# A helical minibinder against a Sphingomonas GTA-gp10 family protein

A glutamine on a target helix stands out at this site, offering hydrogen bonds right beside a nonpolar patch of methionine and phenylalanine. The target is a GTA-gp10 family protein from an unclassified Sphingomonas, and the 94-residue binder meets it mainly through helix 1. Every structure and binding outcome here is computed, and none is measured.

Target sequence: MATANGEVSFEVDGTRHTLRYGINELCRLEDRLDIDVTAIAQKMAAGLNMRTLRTIFACGLGGDVGDEAAGTIINGVGLQIAGELVGEAMQAAFPSAEGKAQKPVKKPAGTGSTS

Starting binder: SEDEEEEEREELQAIFELIKLSFRLFFIILDDLDDEEGRRRARRLARRMKRIIRRRLSEEVREEFAQLIELLDAVESGASASEIRRLARELINN

Each variant changes the working design, meaning the best binder so far.

## Helix 1 beside target A45 and A97

Variant 1 changes E to D at position 6 and L to Y at position 18, and computed binding goes down sharply. Binder E6 originally hydrogen-bonds to the backbone of target A97, while L18 grazes target A45. The variant has no reliable placement, so its contacts cannot explain the drop.

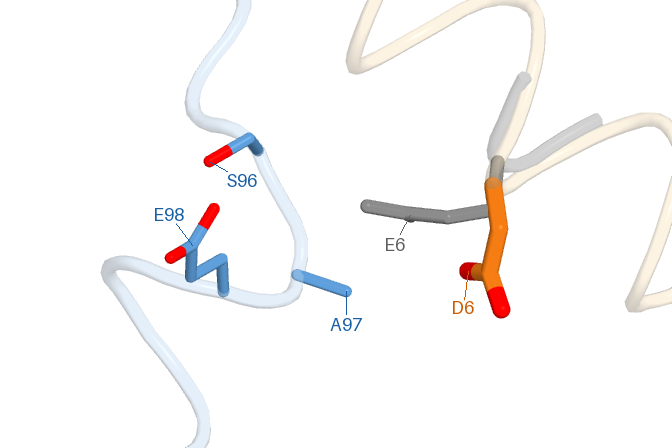
E to D at position 6, overlaid on the earlier pose near target S96, A97 and E98, with the old side chain gray, the new orange and the target blue. In every panel, a dashed line is a polar contact in that particular model; the discussion ignores those that don't recur across predictions.

Variant 2, L to E at position 18, leaves predicted affinity about level. The glutamate rests against target A45, while binder S22 loses its hydrogen bond to that residue's backbone. L18 stays.

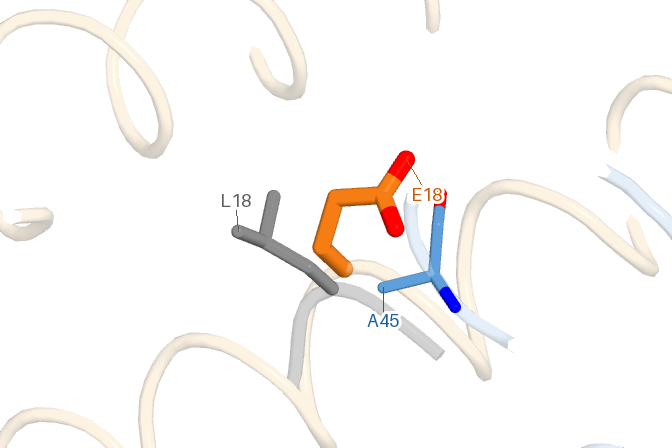
L to E at position 18, beside target A45.

Variant 3 pairs I to V at position 19 with E to Y at position 64, and the calculation is indifferent. The shorter valine keeps target M44 and A45 but loses A41, while the tyrosine settles against target Q42. The effects may offset each other, and neither change is kept.

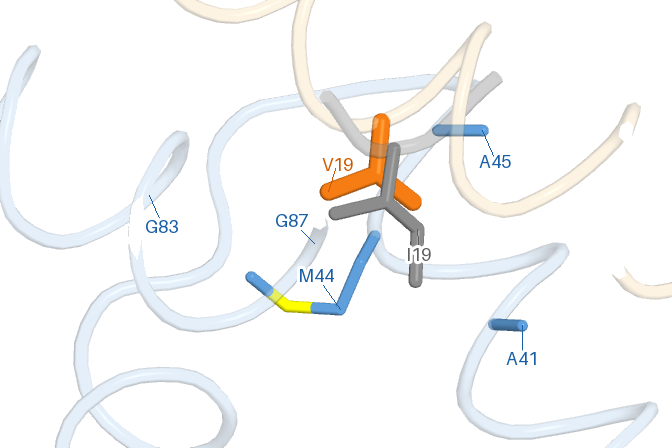
I to V at position 19, with target A41, M44 and A45.

With E to V at position 6, variant 4 shows little movement in computed binding. The hydrogen bond to target A97 disappears, suggesting that it contributes little. The starting binder remains the working design.

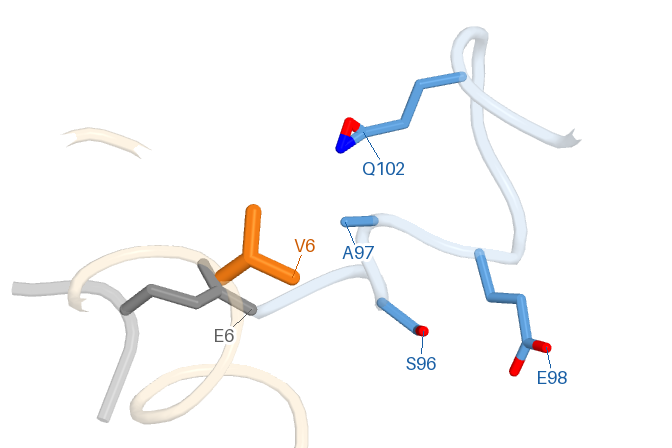
E to V at position 6, near target S96, A97 and E98.

## The target's L48 loop and E88 helix

Variant 5, F to I at position 26, is predicted to strengthen binding. Phenylalanine lies against target G47 and L48, whereas isoleucine keeps only L48. Binder F23 gains target M50, although binder S22 loses its hydrogen bond and I92 its packing. The smaller side chain may let the helix settle differently against the loop. This becomes the working design.

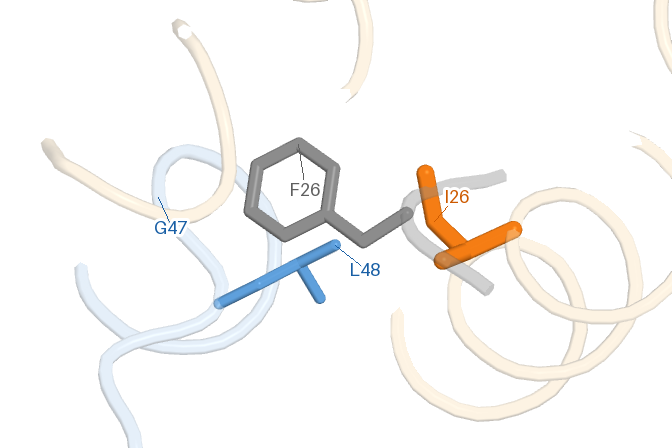
F to I at position 26, beside target G47 and L48.

Variant 6 combines K to H at position 20 with R to Y at position 55, and predicted affinity is much lower. Binder K20 stretches along target E84, G87 and E88 and hydrogen-bonds to Q91, while binder R55 has no lasting contact. No dependable pose emerges. Losing a long, positive side chain beside acidic residues is a plausible but unisolated cause.

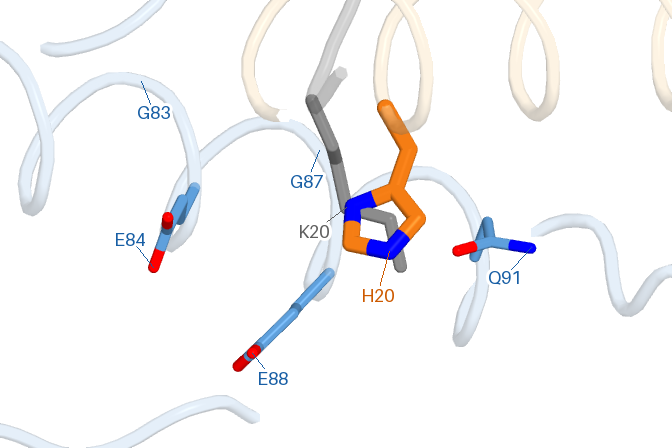
K to H at position 20, with target E84, G87, E88 and Q91.

Variant 7, I to T at position 28 plus I to M at position 92, is favored by the calculation. Position 28 stays off the interface, and the methionine only brushes target L48, N49 and M50. Binder S22 regains its bond to target A45, and binder F27 reaches target L79, so the benefit may be indirect. Both changes carry forward.

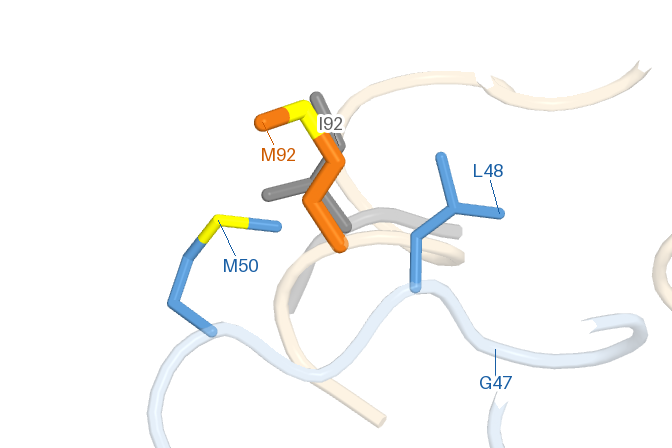
I to M at position 92, near target G47, L48 and M50.

## Along helix 1, from target A97 to L79

Variant 8 makes E to D at position 6 alone, and computed binding holds steady. Aspartate still touches target A97 but loses the hydrogen bond, and is not adopted. This points toward binder Y18 as the trouble in variant 1, though the background now differs.

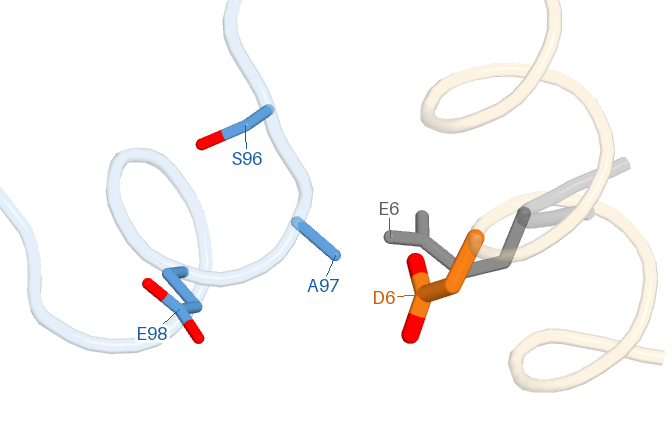
E to D at position 6, beside target S96, A97 and E98.

Variant 9, F to Y at position 16, is predicted to weaken binding greatly. Both rings contact target A41, M90, Q91 and F94, so the contacts alone give no explanation. The added hydroxyl probably crowds this largely nonpolar pocket or is buried without a partner.

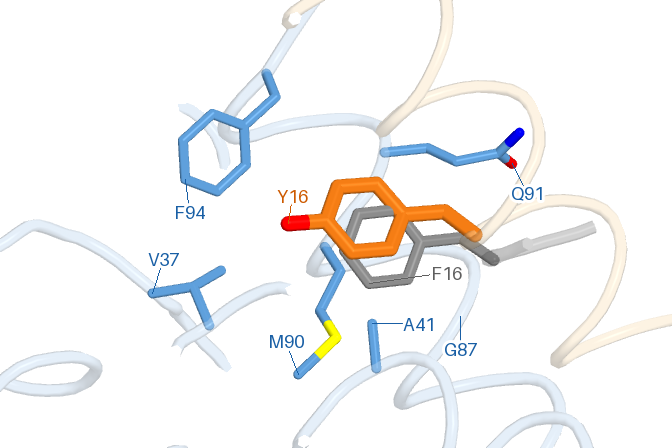
F to Y at position 16, among target A41, M90, Q91 and F94.

For variant 10, F to M at position 27, predicted affinity is essentially unchanged. Methionine covers target L79 and Q80 as the ring does, suggesting that nonpolar bulk is enough. F27 stays.

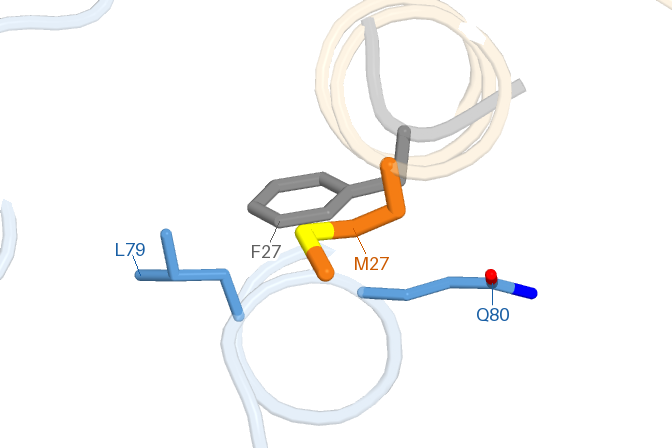
F to M at position 27, with target L79 and Q80.

Variant 11 changes F to E at position 27, and computed binding goes down. Packing against target L79 and Q80 gives way to hydrogen bonds with their backbone. These may not repay the lost packing and the cost of stripping water from a carboxylate.

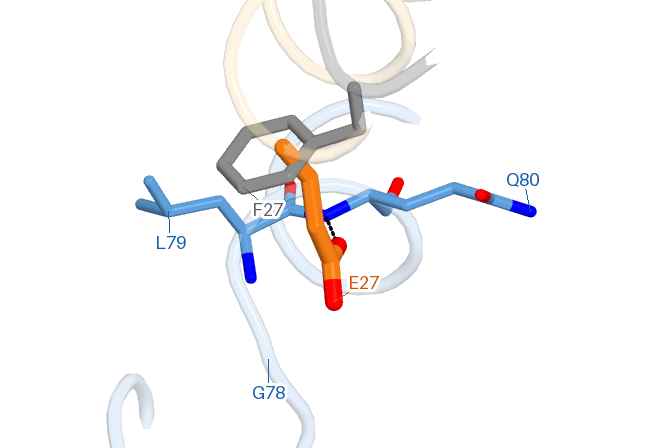
F to E at position 27, with target G78, L79 and Q80.

## Around target Q91

Variant 12, K to V at position 20 with L to Y at position 68, is strongly disfavored by the calculation. In the working design, binder K20 forms a salt bridge with target E88 and a hydrogen bond with Q91, and binder L68 skims target A45 and A46. The new pose is uncertain. Valine can make neither polar interaction, but the tyrosine may also contribute.

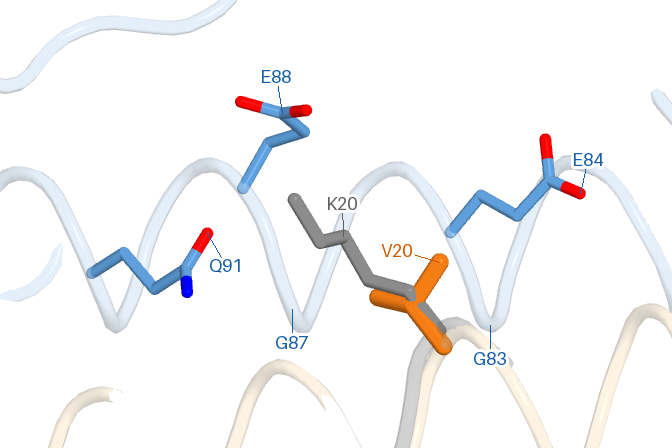
K to V at position 20, overlaid on the earlier pose near target E84, E88 and Q91.

Variant 13 changes F to I at position 16 and V to Y at position 61, and predicted affinity is far lower. Isoleucine misses target A41, and binder Q13 loses part of its hold on target Q91. Position 61 meets target Q42 either way. An underfilled pocket is a reasonable inference, though the changes are not separated.

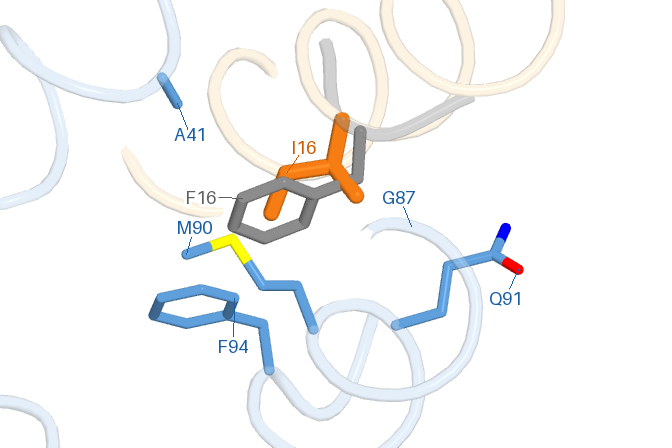
F to I at position 16, among target A41, M90, Q91 and F94.

In variant 14, E to I at position 17 and I to V at position 19 are predicted to diminish binding markedly. Isoleucine touches target Q91 without glutamate's hydrogen bond, and binder Q13 and K20 also lose bonds to that residue. Valine again misses target A41. Since variant 3 tolerates that valine, the disrupted polar network is the likelier cause.

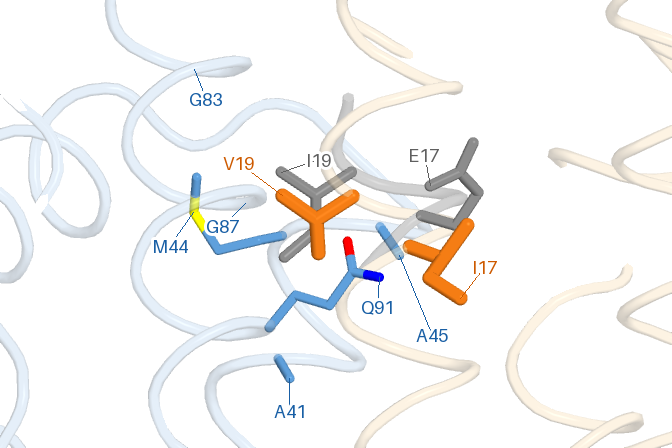
E to I at position 17 and I to V at position 19, with target A41, M44, A45 and Q91.

## Between target Q80 and A41

Variant 15 changes Q to N at position 13, S to N at position 22, R to E at position 24 and F to M at position 27. Computed binding goes down. Binder N13 still hydrogen-bonds to target Q91 and F94 but packs less, and positions 22 and 27 keep their partners. Position 24 loses its salt bridge to target E84, making the charge reversal one suspect.

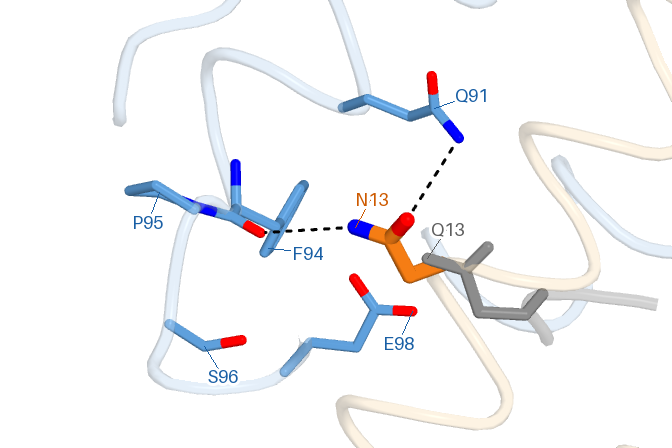
Q to N at position 13, near target Q91, F94 and S96.

Variant 16 joins F to Y at position 23 with R to Y at position 24, and the calculation heavily disfavors it. Binder Y23 keeps target M44, L48, L53 and G83 but loses M50 and Q80. Binder Y24 leans on target Q80, with no salt bridge to E84. A hydroxyl in nonpolar surroundings, the lost charge, or both could be responsible.

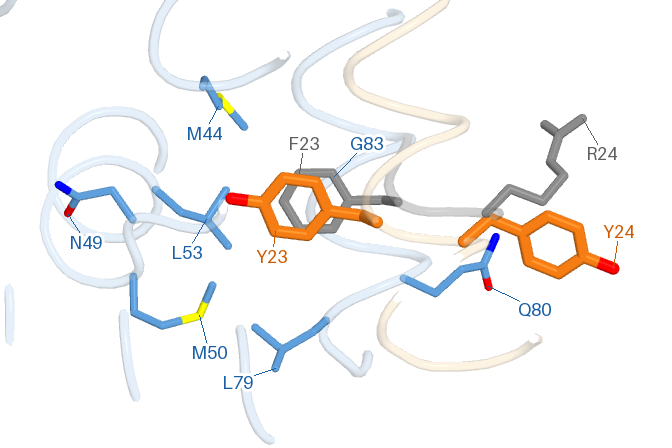
F to Y at position 23 and R to Y at position 24, with target M44, M50, L53 and Q80.

Variant 17, S to N at position 22 alone, is predicted to boost binding. Like serine, asparagine bonds to the backbone of target A45 and touches L48. Binder L91 gains a backbone-to-backbone hydrogen bond with target L48, which may secure that loop against helix 4. N22 joins the working design, and the loss in variant 15 probably stems from its other changes.

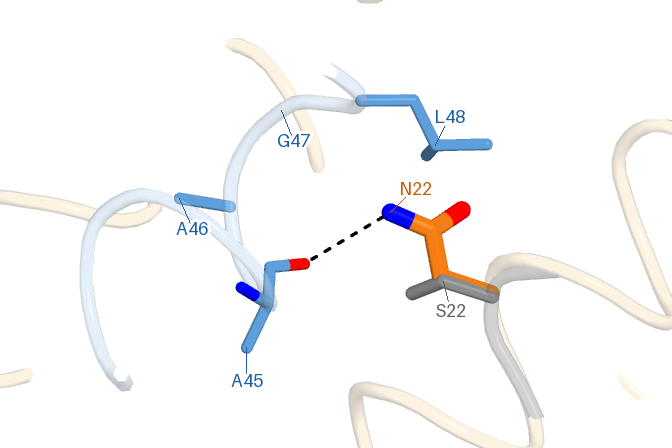
S to N at position 22, beside target A45, G47 and L48.

Variant 18 brings I to M at position 15, F to A at position 23, R to Y at position 56 and F to M at position 65. Predicted affinity is higher. Binder M15 adds target A45 to A41 and Q42, while binder A23 gives up target M44, L53 and L79. Binder M65 keeps target A45 and A46, and position 56 stays out of contact. Binder L18, F27 and E64 gain packing, perhaps because the helices sit closer. All four changes are kept, with no way to credit any one.

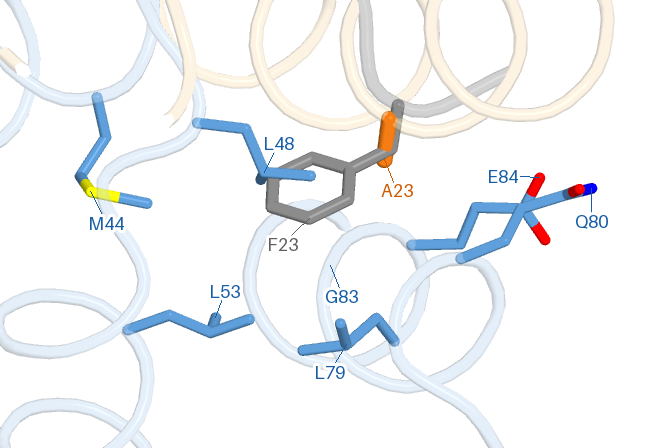
F to A at position 23, with target M44, L48, L53, Q80 and G83.

Variant 19 brings E to K at position 8, M to A at position 15, V to T at position 61 and M to L at position 92. The set is predicted to weaken binding. Binder K8 has no stable contact, T61 adds a hydrogen bond to target Q42, and position 92 shifts from target M50 to L48. Alanine retains only target A41, and binder I26 and F27 lose target L48, so thinner packing may explain the decline.

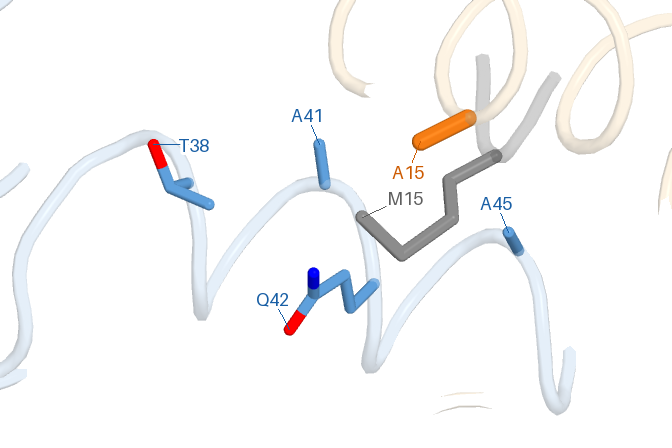
M to A at position 15, near target A41, Q42 and A45.

## The whole interface

Variant 18 is the best design overall, with predicted binding far stronger than at the start.

Final binder: SEDEEEEEREELQAMFELIKLNARLIFTILDDLDDEEGRRRARRLARRMKRIIRRYLSEEVREEMAQLIELLDAVESGASASEIRRLARELMNN

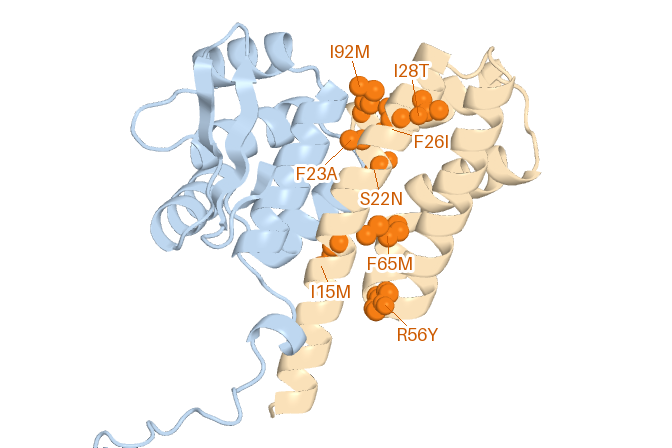
The final complex, with the target pale blue, the binder pale orange and side chains that differ from the start as orange spheres.

The predictions favor an interface carried by helix 1, with phenylalanine at position 16 in the pocket of target A41, M90 and F94. Beside it, they favor hydrogen-bonding side chains at binder positions 13, 17 and 20 around target Q91, and long positive ones at 20 and 24 facing target E88 and E84.

Nonpolar side chains suit binder positions 15, 19, 26 and 27, along target A41 to L48 and at L79. Isoleucine at 26 and asparagine at 22 each raise computed binding alone. Position 23 can be as small as alanine, at least with its accompanying changes, and position 6 is tolerant.

The calculation disfavors tyrosine at 16 and glutamate at 27. On the less certain evidence of combined changes, it also argues against tyrosine at 18 or 23, shrinking 15 or 16, and replacing binder E17, K20 or R24.